The starting design is a 65-residue minibinder of three helices, modelled against its target, a phage tail protein.

Starting design: SSKKLKKAMKKIMKKIKRAIKKGANRKELFKMLAEFIVELRENGFTDDEIDAIAEFAIILIKKLS

Target: MGVIGTFGTLPFVCSSAFVLTFDGLSRELSVRWAQHDVIGAKPVMEYIGPDLASISMTIRFDSTLGLAPLLGLKKLKGMLEDGTARALIIGGEYFGRFIMESVSEERRHHTGFGVCQVAEAKISLKECGGTSLWHELQSLL

Folding the sequences together gives this model.
């Protein structure tokens, strides 16, 4: 079993019986500028600083047993609804902390018993600053 | 409980220090952390516990590597 990365506690893994991976990862980085108008001339730009990153990716749940896709979609819904920022690590790169803004899911390839074998979820993540949970827990230790 | 959490934090701290001593770069350290996170999930740690351990490990990797 190969662990490719994690989003919080959600693993990205590949094995002979179960595939949880992603495709189409897109990362948008931006900075903030202020435009100052000048009478009779082109405006002047003032650099303010980096803005919050956005990430979109499609997560694929693929299992020969079909059970994992529904559990995976349920996990994503829980992560969406609890609003907690989570660390994103992929291929040994730490991307930062992100909240999940949206999930769009599609269920495919059901067995003769109606069990979902493949699901895809397009998720949108937004970078989130703020206080680390570990600092709060450390004070309790 | 906090004893379980402290033990896991000590374990990942030792893994990180040993890997750095053997010449691991940041990419290798974050791959090791991702694997450790999966291990914690399989051993019944809660999402909050895993997030705390992961953030501790991320800070440590950034500091020591």
């Amino acid at each position: 079993m190969g662990v490719i990365g994690t989003f919080g506690t959600l693993p990205f893994v590949c094995s002979s019986a179960f595939v949880l991976t992603f495709d189409g990862l897109s990362r948008e980085l931006s900075v903030r500028w202020a435009q100052h108008d000048v009478i009779g001339a082109k405006p002047v730009m003032e650099y303010i600083g980096p803005d919050l990153a956005s990430i979109s990716m499609t997560i694929r749940f693929d299992s020969t047993l079909g059970l994992a896709p529904l559990l995976g979609l349920k996990k994503l819904k829980g992560m969406l609804e609890d609003g907690t920022a989570r660390a994103l690590i992929i291929g040994g790169e730490y991307f930062g902390r992100f909240i999940m803004e949206s999930v769009s899911e599609e269920r495919r390839h059901h067995t003769g018993f109606g069990v979902c074998q493949v699901a895809e979820a397009k998720i949108s993540l937004k970078e989130c600053g703020g206080t680390s949970l570990w600092h709060e827990l450390q004070s309790l230790l | 409980s906090s004893k379980k959490l402290k033990k896991a934090m000590k374990k990942i701290m030792k893994k990180i220090k040993r890997a750095i001593k053997k010449g691991a770069n940041r990419k290798e350290l974050f791959k090791m952390l991702a694997e450790f996170i999966v291990e914690l999930r399989e051993n019944g740690f809660t999402d909050d516990e895993i997030d705390a351990i992961a953030e501790f490990a991320i800070i440590l990797i950034k500091k020591l590597s």

The structures and binding effects described here are computed predictions, plausible but not measured.

Helix 2 lies across the target's strands and loops. Its F30 rests against target I89, G92 and Y94, while E35, I37, V38 and R41 cover a patch formed by target V3, T6 and P11. On helix 3, D47 makes a hydrogen bond to target T9 and a salt bridge to target K75. Farther along, I58 and K62 meet target Y94, and E55, F56 and I59 gather around target W134. Helix 1 reaches target L141 through L5 and K6. This design is the first reference, and a variant replaces the reference only if it is predicted to bind better. All mutations are in the binder.

With I37E and R41Y, predicted binding is essentially unchanged. E37 trades packing against target T6 for a hydrogen bond to it, and Y41 leans on target T9 instead of P11. These exchanges may roughly balance, and neither is kept.

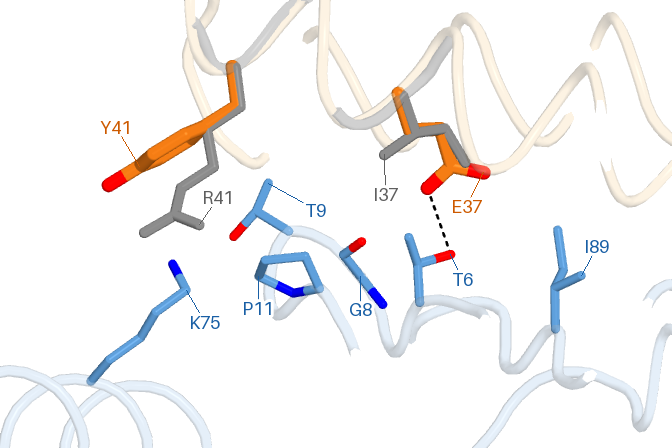
I37E and R41Y near target T6, T9 and P11, with old side chains gray, new ones orange and target residues blue. Each close-up shows one of several predicted models, with close polar atoms joined by dashes; the description keeps to bonds found in a majority of the models.

The variant with E55D and I59M is predicted to bind more tightly, and becomes the reference. The shorter aspartate keeps the hydrogen bond to target S132 but gives up those to the backbone of target L133 and W134. M59 lacks the isoleucine's steady contact with target W134. These losses do not explain the gain.

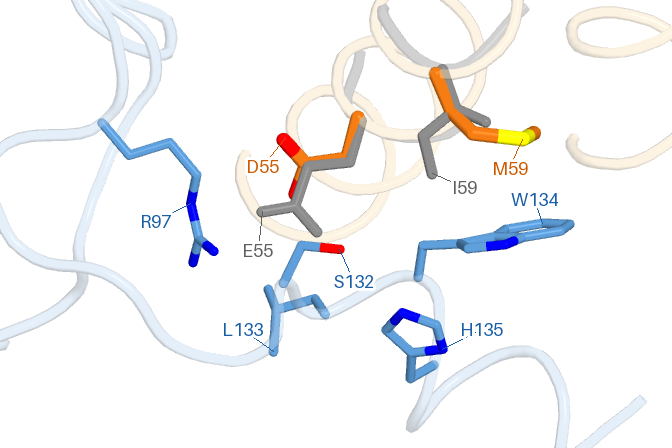
E55D and I59M beside target S132, L133 and W134.

F30L with A54V greatly reduces predicted binding. Leucine still reaches target G92 and Y94 and adds E93, but loses I89. V54 grazes target A87, where alanine had no steady partner. The aromatic ring may be needed to span target I89 and Y94, though the valine could share the blame.

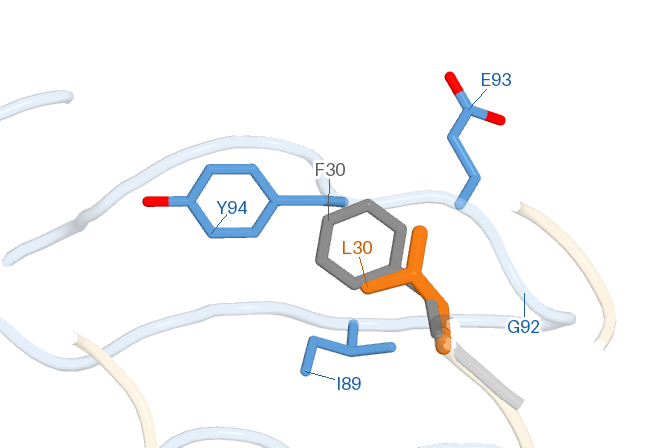
F30L among target I89, G92, E93 and Y94.

Combining D47A and D55S is predicted to be deleterious. Alanine cannot make the hydrogen bond to target T9 or the salt bridge to target K75, whereas S55 retains a hydrogen bond to target S132, with less packing. Removing the carboxylate at binder position 47 seems the likelier cost.

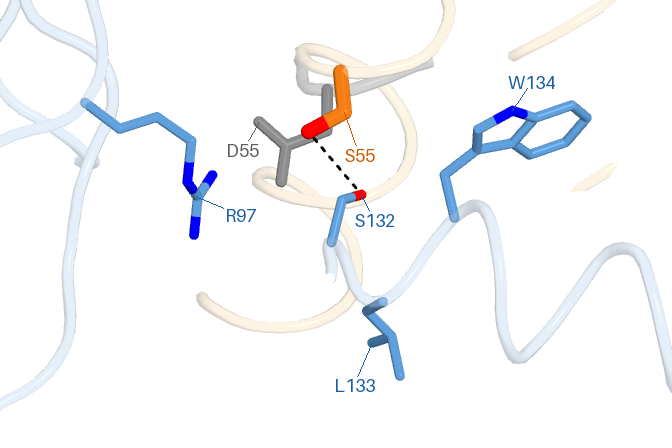
D55S with target R97, S132 and W134.

A variant carrying K27R and F30V is expected to be a much weaker binder. It cannot be placed reliably on the target, so its contacts are unknown. In the reference both positions touch target G92, and a small valine probably cannot reproduce the ring's reach to target I89 and Y94.

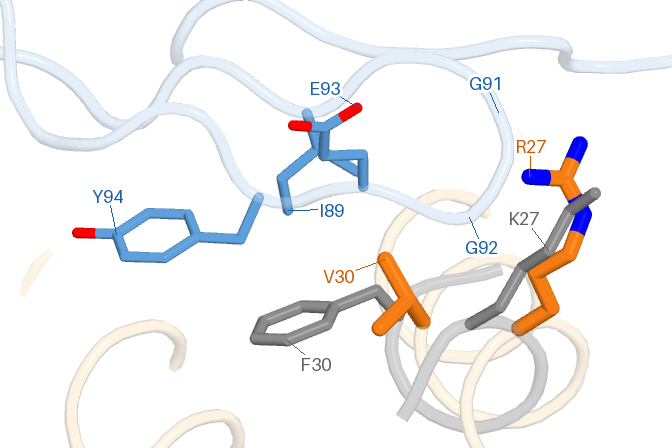
F30V and K27R near target I89, G92 and Y94.

With K6R, K27N and R41M, predicted affinity increases, and all three are carried forward. M41 keeps the contact with target P11 and adds T9, suggesting that a flexible, uncharged chain suits the proline ring and threonine methyl group. N27 still meets target G92, and R6 only brushes target L141. Methionine is a plausible contributor, but its effect is not isolated.

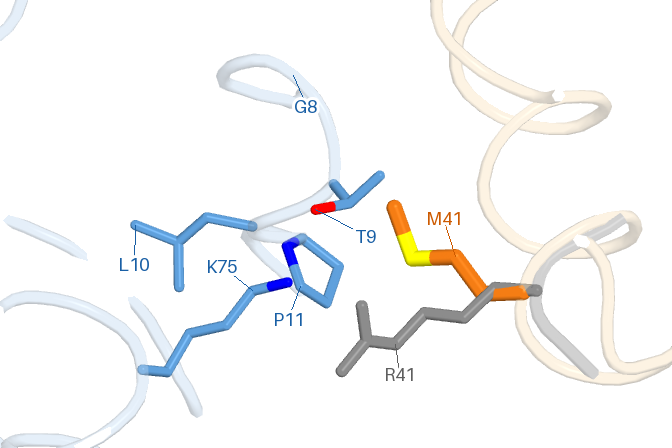
R41M beside target T9, L10 and P11.

Predicted binding is reduced when S2G is paired with D47M. Binder position 2 only skims target L141 either way. M47 lies against target T9 and R86 but forfeits the hydrogen bond and the salt bridge, so nonpolar packing appears to be a poor substitute for them.

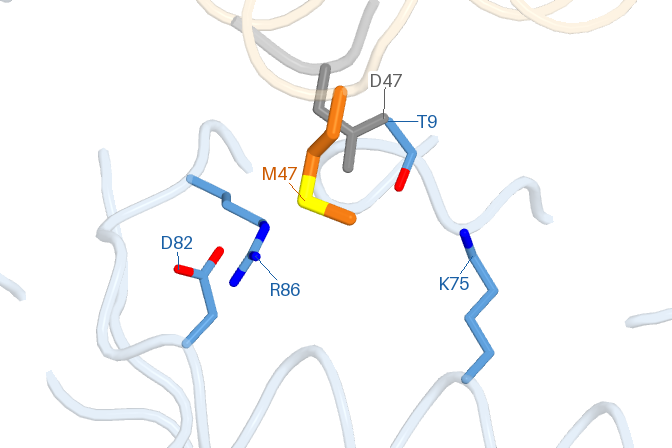
D47M among target T9, K75, D82 and R86.

The mutations I50Q and K62R are together predicted to be strongly deleterious. Q50 still touches target T9 and R62 still touches target Y94, although binder K31 slips off target G92. The contacts hardly account for so large an effect. One possibility is that a polar amide is costly where isoleucine offered a hydrophobic surface.

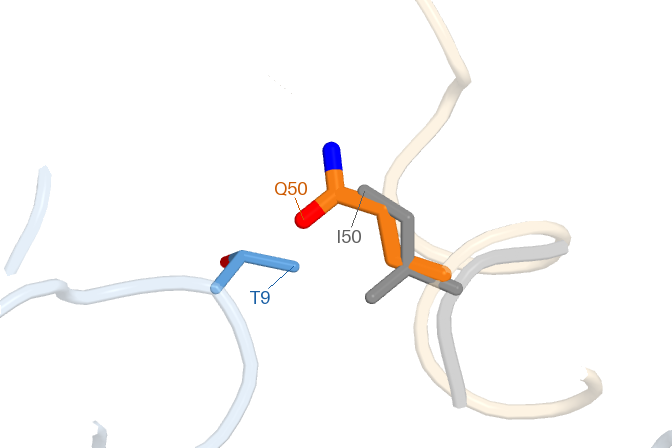
I50Q next to target T9.

N27K, E28Q and I58V are predicted to be about neutral as a set, so the reference stands. K27 meets target G92 as asparagine did, and binder position 28 has no steady partner before or after. V58 stays against target Y94, perhaps because valine preserves isoleucine's branching near the backbone.

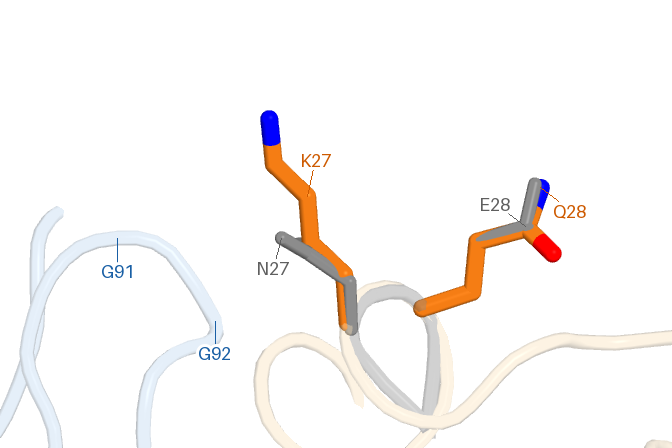
N27K and E28Q near target G91 and G92.

With M41T and D47F, predicted affinity decreases sharply. The short threonine loses target P11 and scarcely reaches T9. F47 spreads over target T9, T84 and R86, but cannot make the aspartate's polar bonds. Either loss could matter, and the added bulk does not seem to compensate.

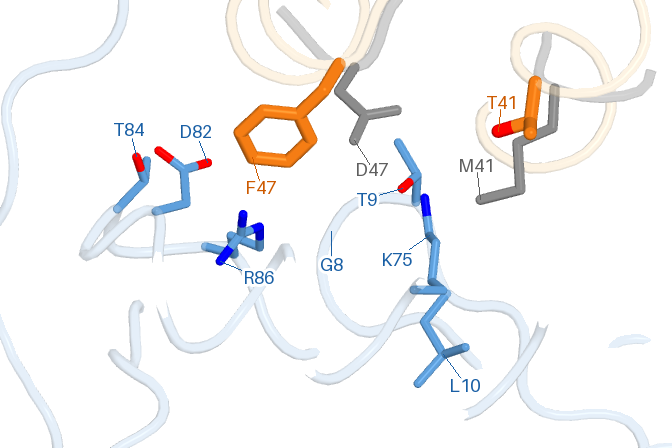
D47F and M41T with target T9, K75, T84 and R86.

The variant with R6M, E35D and V38I is predicted to bind far more weakly. M6 settles against target L141, and I38 adds target P11 to its contact with V3, while the shorter D35 nearly lets go of target V3. That loss, or aspartate's low helix propensity, may outweigh the new packing, but the three effects cannot be separated.

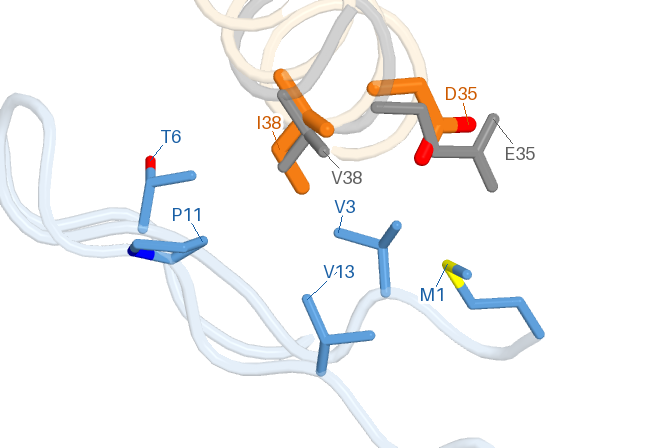
V38I and E35D near target V3, T6 and P11.

Introducing S2I, F30S and K31H leaves predicted binding much reduced. S30 keeps only target G92, losing I89 and Y94, and H31 has just glancing contacts where lysine lay along target G91 and G92. Closer packing of I2 on target L141 does not rescue the variant. Again, a large hydrophobic side chain appears important at binder position 30.

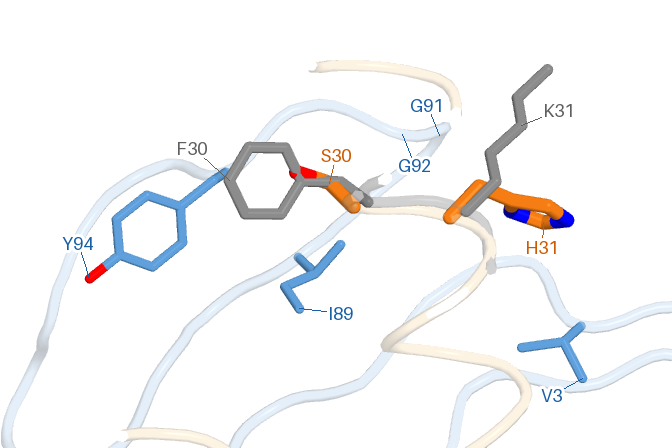
F30S and K31H among target I89, G91, G92 and Y94.

S2W, D51W and D55A give what is expected to be a far weaker binder, with no dependable placement on the target. In the current reference, D51 forms a salt bridge with target R86, and D55 now forms one with target R97. Removing both acids plausibly costs these pairings, and two bulky tryptophans may also be hard to accommodate.

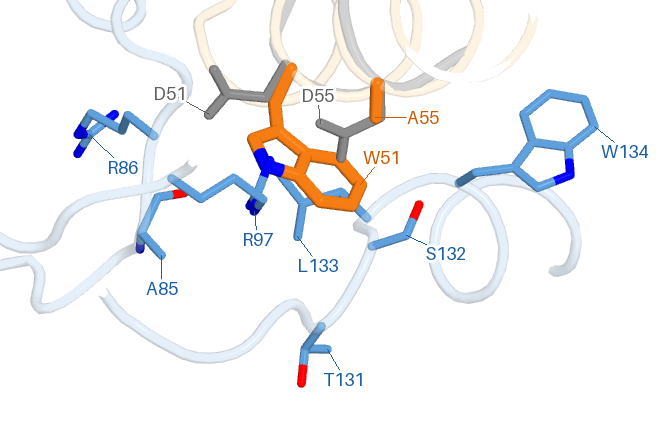
D51W and D55A, laid onto the earlier design's pose, near target R86, R97 and S132.

For S2D with E35V and I58L, predicted affinity decreases. V35 and L58 keep their respective target partners, V3 and Y94, and D2 grazes target L140 instead of L141. Elsewhere, binder R6 gains a hydrogen bond to the backbone of target L140, while binder F30 shifts from target I89 toward E93. That shift may be the cost, echoing the F30L variant.

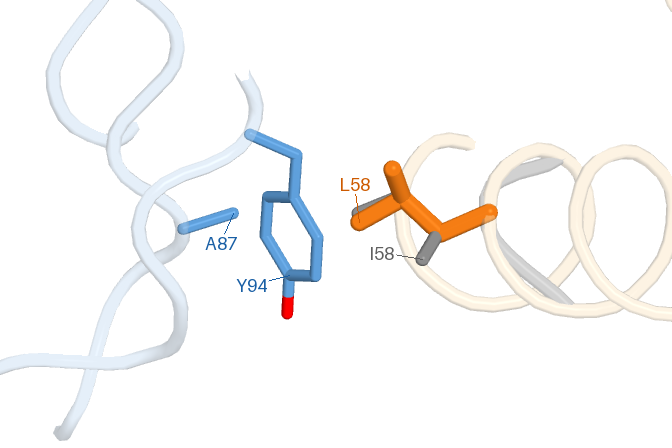
I58L beside target A87 and Y94.

The pairing of D55N and I58Y is predicted to be highly deleterious, and yields no trustworthy model of the complex. Asparagine lacks the charge that paired with target R97, and tyrosine may be too large for the space isoleucine fills against target Y94. Both are inferences from the reference.

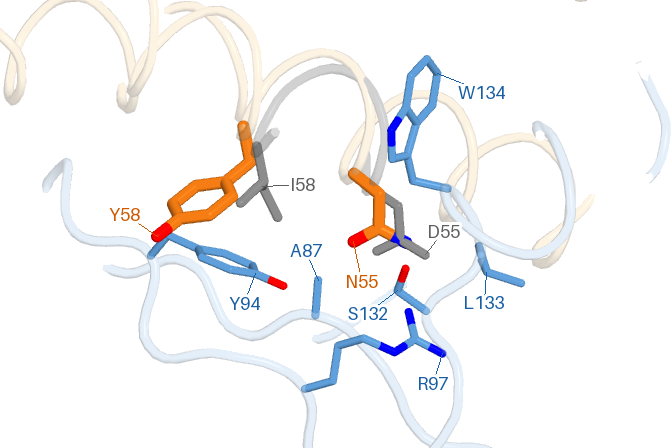
D55N and I58Y with target Y94, R97 and S132.

With K17R and N27K, predicted binding is improved, and both are kept. Binder position 17 has no steady target contact before or after, and the restored K27 meets target G92 as N27 did. Binder R6 now rests more fully on target L141, but the contacts give no clear explanation.

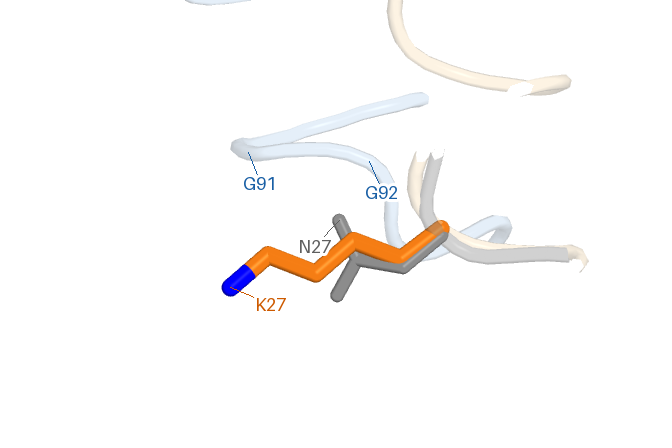
N27K beside target G91 and G92.

This variant is the best overall and is predicted to bind far more tightly than the starting design, with a confidently modelled interface. It carries K6R, K17R, R41M, E55D and I59M, with position 27 back to its original lysine.

Final design: SSKKLRKAMKKIMKKIRRAIKKGANRKELFKMLAEFIVELMENGFTDDEIDAIADFAIMLIKKLS

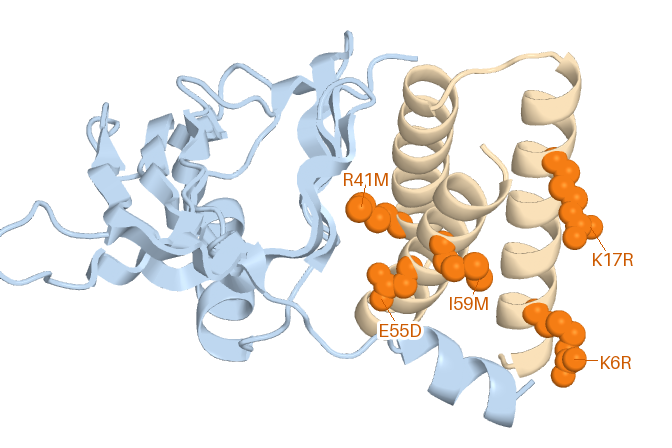
The whole final complex, with the target pale blue, the binder pale orange and side chains that differ from the start as orange spheres.

The predictions favor a binder that combines hydrophobic packing with well-placed acids, although every mutation came with others, so single-position preferences remain inferences. The packing appears to rest on phenylalanine at 30, spanning target I89 and Y94, isoleucine at 50 against target T9, and isoleucine or perhaps valine at 58 against target Y94. Methionine suits position 41 over target T9 and P11, while binder F56 and M59 cover target W134 in the final model. The favored acids are aspartate at 47, for target T9 and K75, and aspartate at 55, for target R97, with D51 possibly helping near target R86.

The predictions disfavor shrinking binder F30, replacing those aspartates with uncharged residues, and probably placing a polar group at 50 or a large ring at 58. Extra contacts alone are a poor guide, since several variants that add packing are predicted to bind more weakly.